Side-chain substitutions in a minibinder against a MarR family regulator

A phenylalanine on one helix of the target, flanked by other aromatic side chains, lay where two helices of the binder met the site. The target was a DNA-binding transcriptional regulator of the MarR family from Bacteroidota, and the binder was an 86-residue minibinder.

Target sequence: MDIQQHIQEIRTFNRFYTDLIGLLDKHLLNSEYSLAEARILYEIFTAKQLSASDIIYRLSIDKGYLSRILKKFEKEDLIVRKPSEEDARVSMLSLTDAGLKVFFGLNEASEKQILALISPMSIEQLDELVKHMMAITGLLEKQSR

Starting binder sequence: GEREMARRAIREIEKARDKMRIAHRRIAEKNDSSAARAALGFIEGNADLLESLVRDFPDLVPPSLKAFAPELRAAAIDVRRIARSN

Here is the predicted structure of the unmutated complex.
């Protein structure tokens, strides 16, 4: 296969996947949060300690955009900031009880969207899909960052 | 492969373990059915996943996480009971 054919197939996949992600993001907007906002809540949920600088690094997200999201989360009482025990000049983020509740709700919404997408598939098709997604991730993770 | 997926799943459960304990404790102390309904899918899903990992990949699951499996199942049962209360 010619490398130009490889490029064309990857572009075709990228256009398809971009459209798919857009549909998923549209459904999350009914929950009042974007995919980006949901991802940031997930990072705060899973991390032992997490600063705004950590989020910028992990997600390669614009500092100004992140600042607006974090201000929204603070205004909605979803997160709190506390000085780091290791360096008081660094503020660590954590979820409040309200933040946990929103995170769990977004996780549920995401799961329902995935279930709807895969509902017509057999177990064999699901196994095949996941196998290929893992292969894509494995190949591309070595190239990213 | 299946083992790489299992390792990823184990890491995700480890990251969430303390937070799931805290969420369960808060739900139970307040008898908070609304919070229970919000958390149920996450806690139950992780209980299901951890049990399958212990069953299918016992060599990959650390002893502390194996011990967590019955604790998480008990939490899921408790959260489900509270979620159904009014």
């Amino acid at each position: 296969m010619d490398i130009q054919q490889h490029i064309q197939e990857i572009r075709t996949f990228n256009r398809f996947y971009t459209d798919l992600i857009g549909l998923l993001d549209k459904h999350l907007l009914n929950s009042e949060y974007s995919l980006a906002e949901a991802r940031i809540l997930y990072e705060i949920f899973t991390a032992k300690q997490l600063s705004a600088s950590d989020i910028i690094y992990r997600l390669s997200i614009d500092k100004g955009y992140l600042s607006r999201i974090l201000k929204k989360f603070e205004k909605e009482d979803l997160i709190v900031r506390k000085p780091s025990e290791e360096d008081a000049r660094v503020s660590m983020l954590s979820l409040t009880d309200a933040g946990l509740k929103v995170f769990f709700g977004l996780n549920e919404a995401s799961e329902k969207q995935i279930l709807a997408l895969i509902s017509p598939m057999s177990i064999e098709q699901l196994d095949e899909l996941v196998k290929h997604m893992m292969a894509i991730t494995g190949l591309l993770e070595k190239q990213s960052r | 492969g299946e083992r790489e997926m299992a390792r990823r799943a184990i890491r995700e459960i480890e990251k969430a373990r303390d937070k799931m304990r805290i969420a369960h404790r808060r739900i139970a102390e307040k008898n908070d059915s609304s919070a229970a309904r919000a958390a149920l899918g996450f806690i139950e899903g992780n209980a299901d996943l951890l049990e399958s990992l212990v069953r299918d990949f016992p060599d990959l699951v650390p002893p502390s996480l194996k011990a967590f499996a019955p604790e998480l199942r008990a939490a899921a049962i408790d959260v489900r009971r509270i979620a159904r209360s009014n």

All structures and outcomes here were computed rather than measured, and real binding may differ.

That phenylalanine, target F104, formed an aromatic patch with F45 and F103, and the charged target residues D97 and K101 lay nearby. Binder helix 1 ran from target V130 and M134, past Y42 and F45, to D97. Helix 2 lay against target K101 and the aromatic patch. Each step was compared with the parent sequence, meaning the best design up to that point.

1. In silico, K30→R + A39→T lowered affinity for the target sharply. In the parent, binder K30 on helix 1 formed a salt bridge with target D97, and A39 on helix 2 rested against target F104. The variant could not be placed reliably on the target. Arginine kept the charge but changed its geometry, while threonine added a polar branch where alanine had met a ring. Either could have been responsible, and neither was kept.

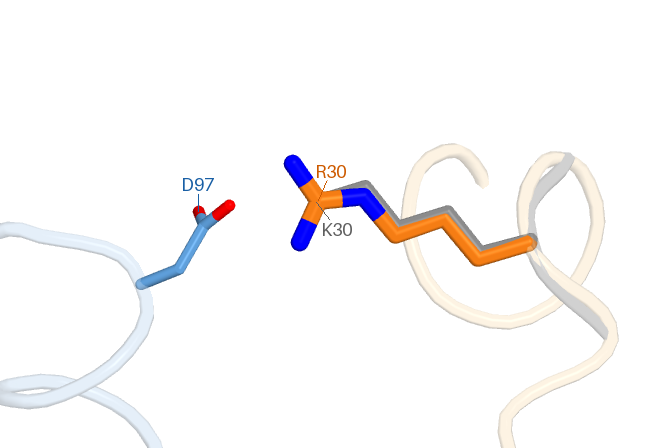
K30→R near target D97, with the variant laid onto the parent's pose, the old side chain in gray, the new one in orange and the target in blue. Here and below, any dashes link polar atoms that lie close in one sampled model; the description keeps to bonds found in a majority of the models.

2. With S34→D, predicted binding stayed about level. Binder S34 on helix 2 had made a hydrogen bond to target K101, whereas aspartate found no steady partner, despite a charge complementary to the lysine. The hydrogen bond therefore seemed to contribute little. The parent sequence was retained.

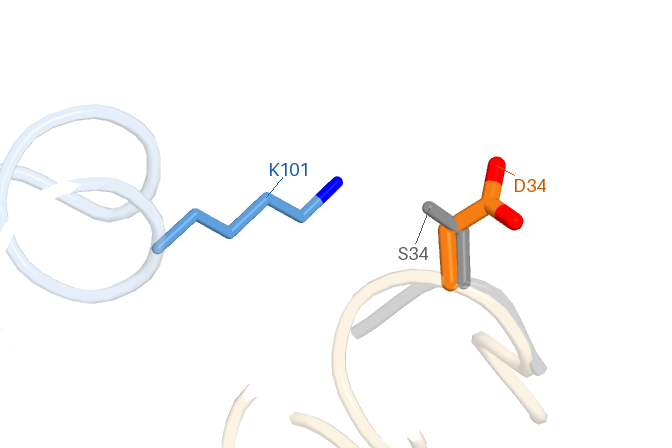
S34→D beside target K101.

3. For K30→Q + A35→K, the computed binding outlook was strongly negative. Glutamine removed the charge that binder K30 had offered target D97. On helix 2, lysine put a positive charge where A35 had grazed target K101. No dependable complex emerged, so lost attraction and added repulsion both remained possible explanations. The pair was dropped.

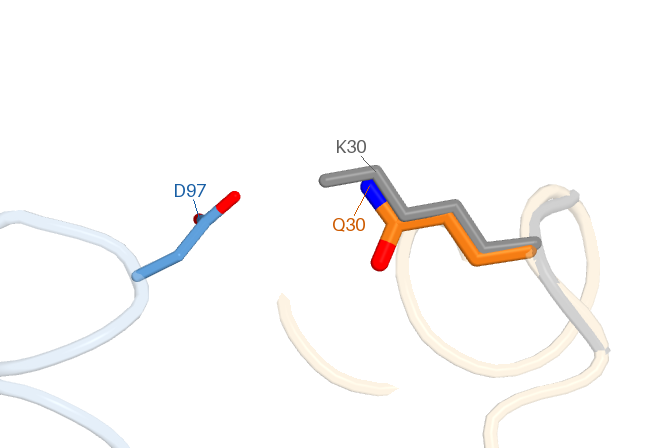
K30→Q near target D97, with the variant laid onto the parent's pose.

4. The sequence containing A38→W was predicted to bind more loosely. Binder A38 on helix 2 had made only glancing contact with target K101 and F104, and with tryptophan the binding arrangement became uncertain. The large indole probably needed more room than the site offered, so alanine stayed.

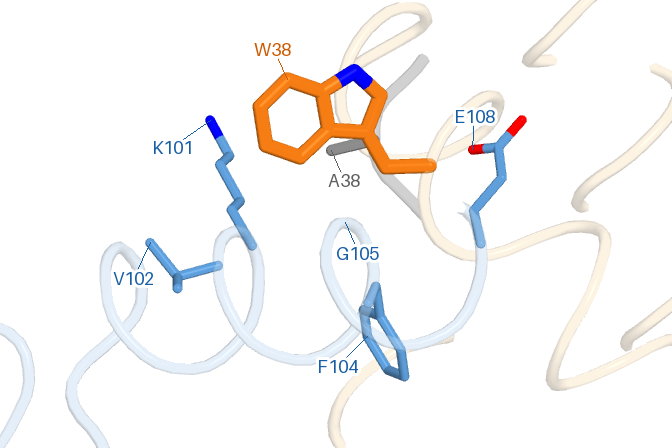
A38→W among target K101, V102, F104, G105 and E108.

5. Against the parent sequence, A35→L held a large advantage in predicted binding. Where alanine had only brushed target K101, leucine nestled against D97, L100, K101 and F104. It plausibly filled an empty space, burying nonpolar surface beside the aromatic patch. Binder R26 also gained a hydrogen bond to the backbone of target L95 and contact with L100. Binder D32 came close to the like charge of target D97, a cost that was apparently outweighed. This variant became the parent sequence.

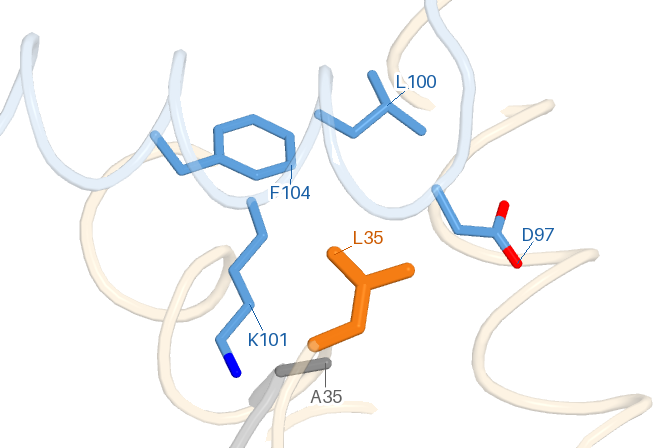
A35→L with target D97, L100, K101 and F104.

6. The modelled verdict on F42→I was a large loss in affinity. Binder F42 on helix 2 had sat against target F45, F103, F104 and N107, and the isoleucine variant had no trustworthy placement. A shorter, branched side chain probably could not replace a flat ring spanning this patch. F42 was retained.

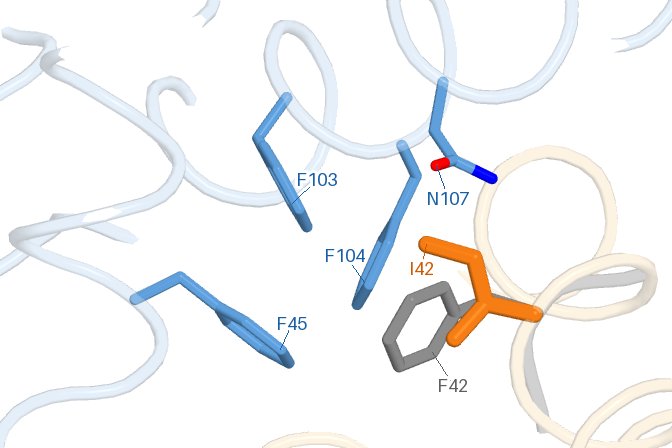
F42→I facing target F45, F103, F104 and N107.

7. In silico, A38→K + F42→L greatly reduced affinity. Binder A38 had lain against target K101, so lysine risked both crowding and charge repulsion, while leucine removed the binder's ring from the aromatic patch. The complex could not be modelled with confidence. Both positions had already proved sensitive alone, and the loss could not be assigned to one of them. Neither substitution was kept.

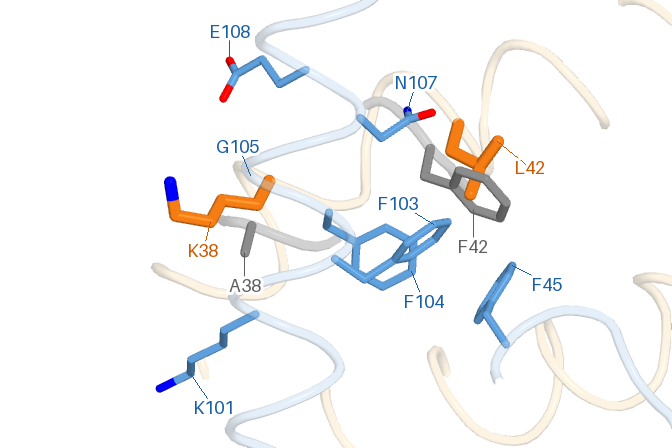
A38→K + F42→L with target residues including F45, K101, F103 and F104.

8. With R8→Q, expected binding was essentially unchanged. Binder R8 on helix 1 had leaned on target M134, which the shorter glutamine scarcely reached. This contact toward the end of the interface appeared to matter little, and the parent sequence stood.

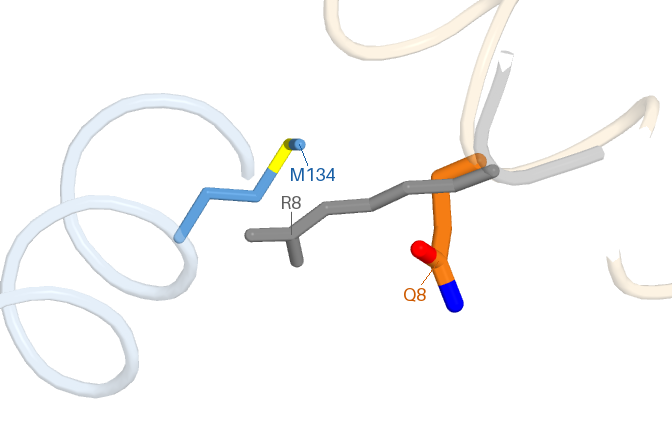
R8→Q beside target M134.

9. For A38→L, the predicted binding outlook was negative. Leucine touched target K101, as alanine had, but its neighbours changed. Binder S34 lost its hydrogen bond to target K101, and binder L35 lost contact with target D97. Binder D32 exchanged its proximity to D97 for a salt bridge with target K101, which did not rescue the variant. Together with the tryptophan result, this suggested that bulk at position 38 disturbed the seating of helix 2. Alanine remained.

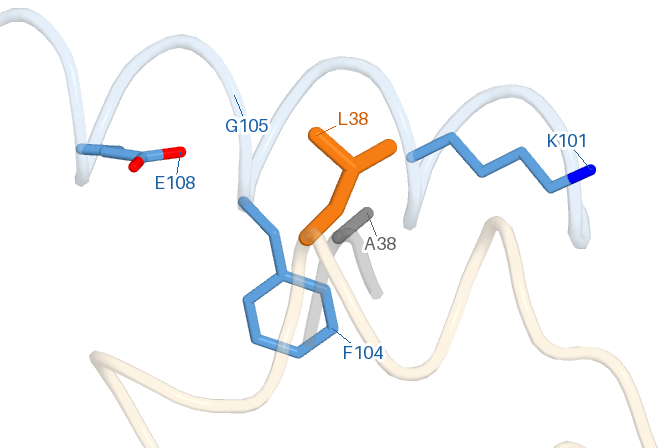
A38→L among target K101, F104, G105 and E108.

10. The sequence containing R26→K + F42→M was computed to bind far more loosely. At binder position 26, lysine preserved the salt bridge with target D97 and contact with L100, but lost arginine's hydrogen bond to the L95 backbone. Methionine still reached target F45, F103 and F104, but not N107. Binder D32 and L35 also drew away from target D97. Losing the guanidinium group, the rigid ring or both could have explained the decline, and the pair was discarded.

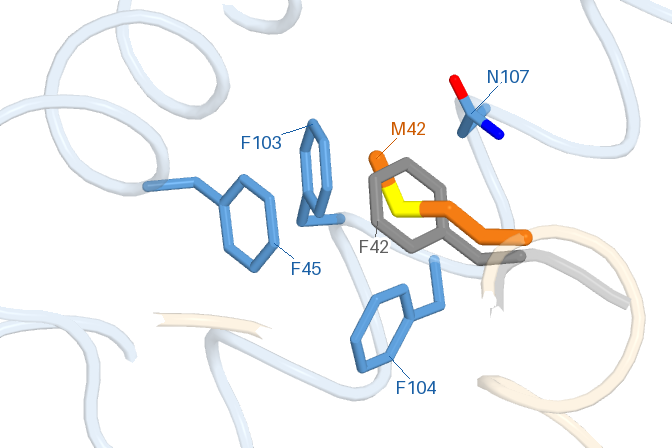
F42→M facing target F45, F103, F104 and N107.

11. Between F42→W and the parent sequence, predicted binding heavily favored the parent. Tryptophan kept contact with target F45 and F104 but lost F103 and N107. Along helix 1, binder E12 lost its hydrogen bond to target Y42, binder K15 its contact with target T46, and binder K19 a hydrogen bond to the backbone of target I44. Aromatic character alone was evidently insufficient, and the larger ring may have displaced the binder. F42 stayed.

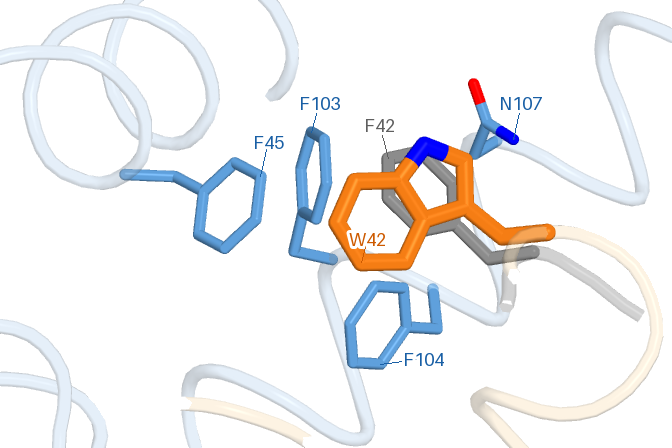
F42→W facing target F45, F103, F104 and N107.

12. The modelled verdict on R8→Q + A16→V was a gain in affinity. On helix 1, valine settled against target F45, which alanine had only skimmed. Glutamine again loosened the contact with target M134, and binder K15 lost contact with target T46. Because R8→Q alone had been neutral in the same parent, the gain most likely came from valine's added nonpolar surface against the ring. Both substitutions were carried forward.

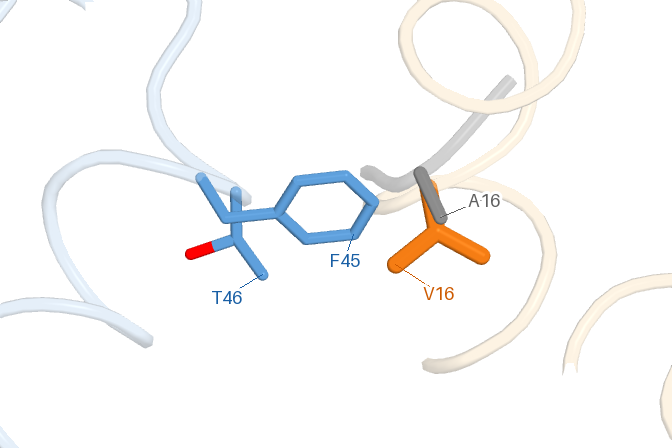
A16→V beside target F45 and T46.

13. In silico, K19→G raised affinity for the target. Binder K19 on helix 1 had lain against target F45 and made hydrogen bonds to the backbone of F45 and A47, whereas glycine hardly reached F45. Elsewhere, binder E12 gained close contact with target Y42, and binder K15 returned to target T46. Removing the long side chain may have let the helix settle differently. The contacts did not fully explain the gain, however, since hydrogen bonds were lost and glycine usually destabilizes helices. This variant became the parent sequence.

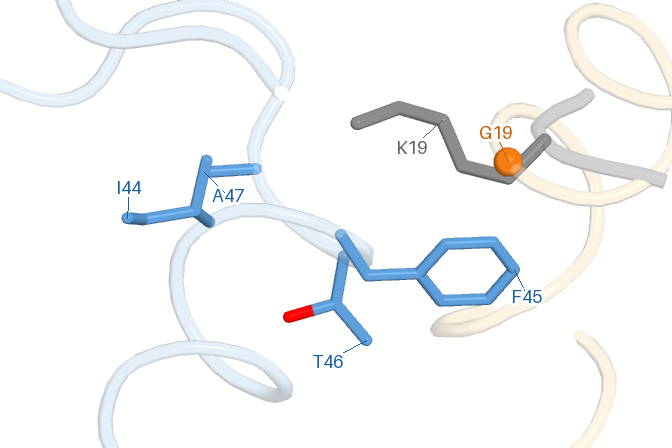
K19→G with target I44, F45, T46 and A47.

14. The sequence containing L35→F was predicted to bind about as tightly as its parent. Phenylalanine met target D97, L100, K101 and F104, just as leucine had. Binder D32 left the vicinity of target D97 and paired with K101, while binder S34 lost its hydrogen bond to that lysine. The position seemed to accept either large hydrophobic side chain, and leucine was retained.

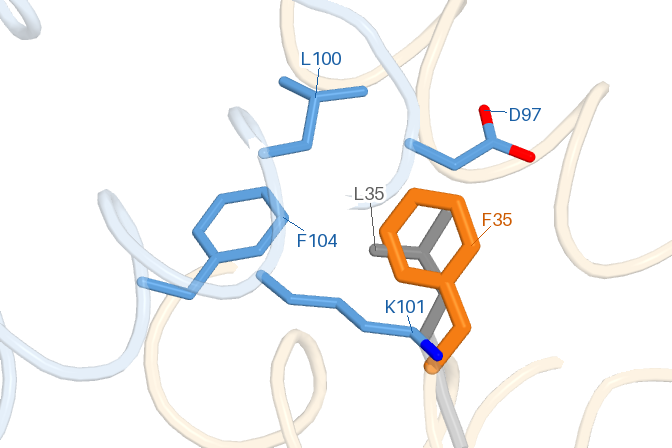
L35→F with target D97, L100, K101 and F104.

15. K15→R + G19→P roughly tied with the parent sequence in computed binding. Binder K15 had simply rested on target T46. Arginine made a hydrogen bond to T46, touched target Y42 and formed a salt bridge with target E43, but also approached the like charge of target R58. Proline fitted against target F45 and T46, where glycine had made little contact. Repulsion, or proline's tendency to distort a helix, may have offset the added interactions, but the effects were not separated. Neither substitution was adopted.

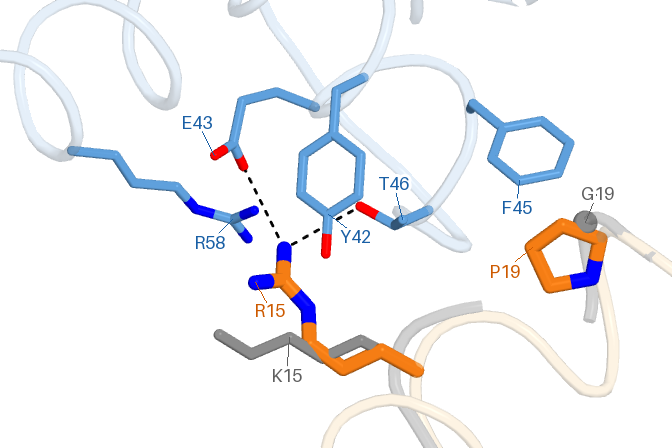
K15→R + G19→P with target Y42, E43, F45, T46 and R58.

16. The modelled verdict on D18→E was no real difference in affinity. Binder D18 on helix 1 had formed a salt bridge with K48 in a target loop, and the longer glutamate held no stable contact. Exposed ion pairs often contribute little because water competes for both charges, which may have applied here. D18 remained.

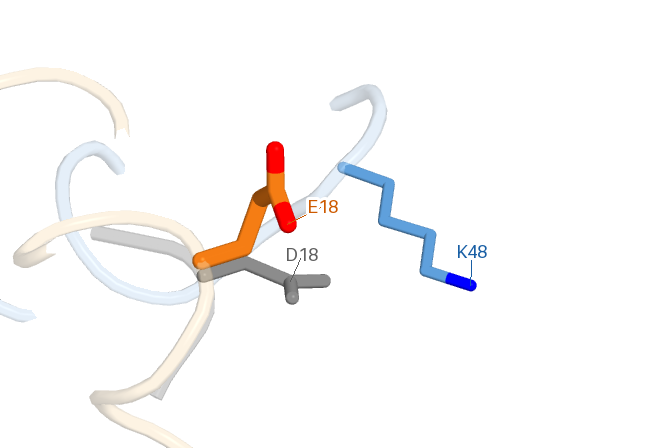
D18→E near target K48.

The best design overall was the variant from step 13. It carried R8→Q + A16→V + K19→G + A35→L, had a confidently modelled interface and was predicted to bind far better than the starting sequence.

Final binder sequence: GEREMARQAIREIEKVRDGMRIAHRRIAEKNDSSLARAALGFIEGNADLLESLVRDFPDLVPPSLKAFAPELRAAAIDVRRIARSN

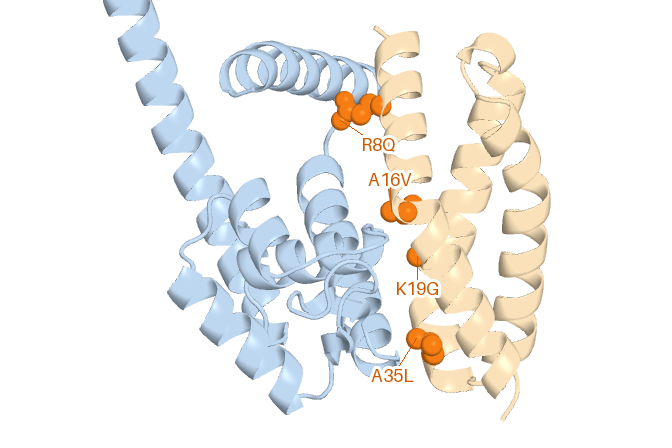
The whole final complex, with the target in pale blue, the binder in pale orange and the side chains that differ from the start as orange spheres.

The predictions favored closely fitted hydrophobic side chains on and beside the target's aromatic patch. At binder position 42 they preferred phenylalanine, spanning target F45, F103, F104 and N107. At position 35 they preferred a large nonpolar residue, leucine or phenylalanine, against target L100, K101 and F104. On helix 1, valine at position 16 appeared to suit target F45, and glycine outperformed lysine at position 19. The best design also retained binder R26 and K30 against target D97 and binder A39 against target F104, although these were changed only in pairs and their individual worth remained uncertain.

The predictions disfavored bulk at binder position 38 and every variant that replaced F42, whether with an aliphatic chain or a larger ring. They were largely indifferent to the polar substitutions tried at positions 8, 18 and 34. Overall, they favored filling the space at positions 35 and 16 while keeping position 38 small and phenylalanine at position 42.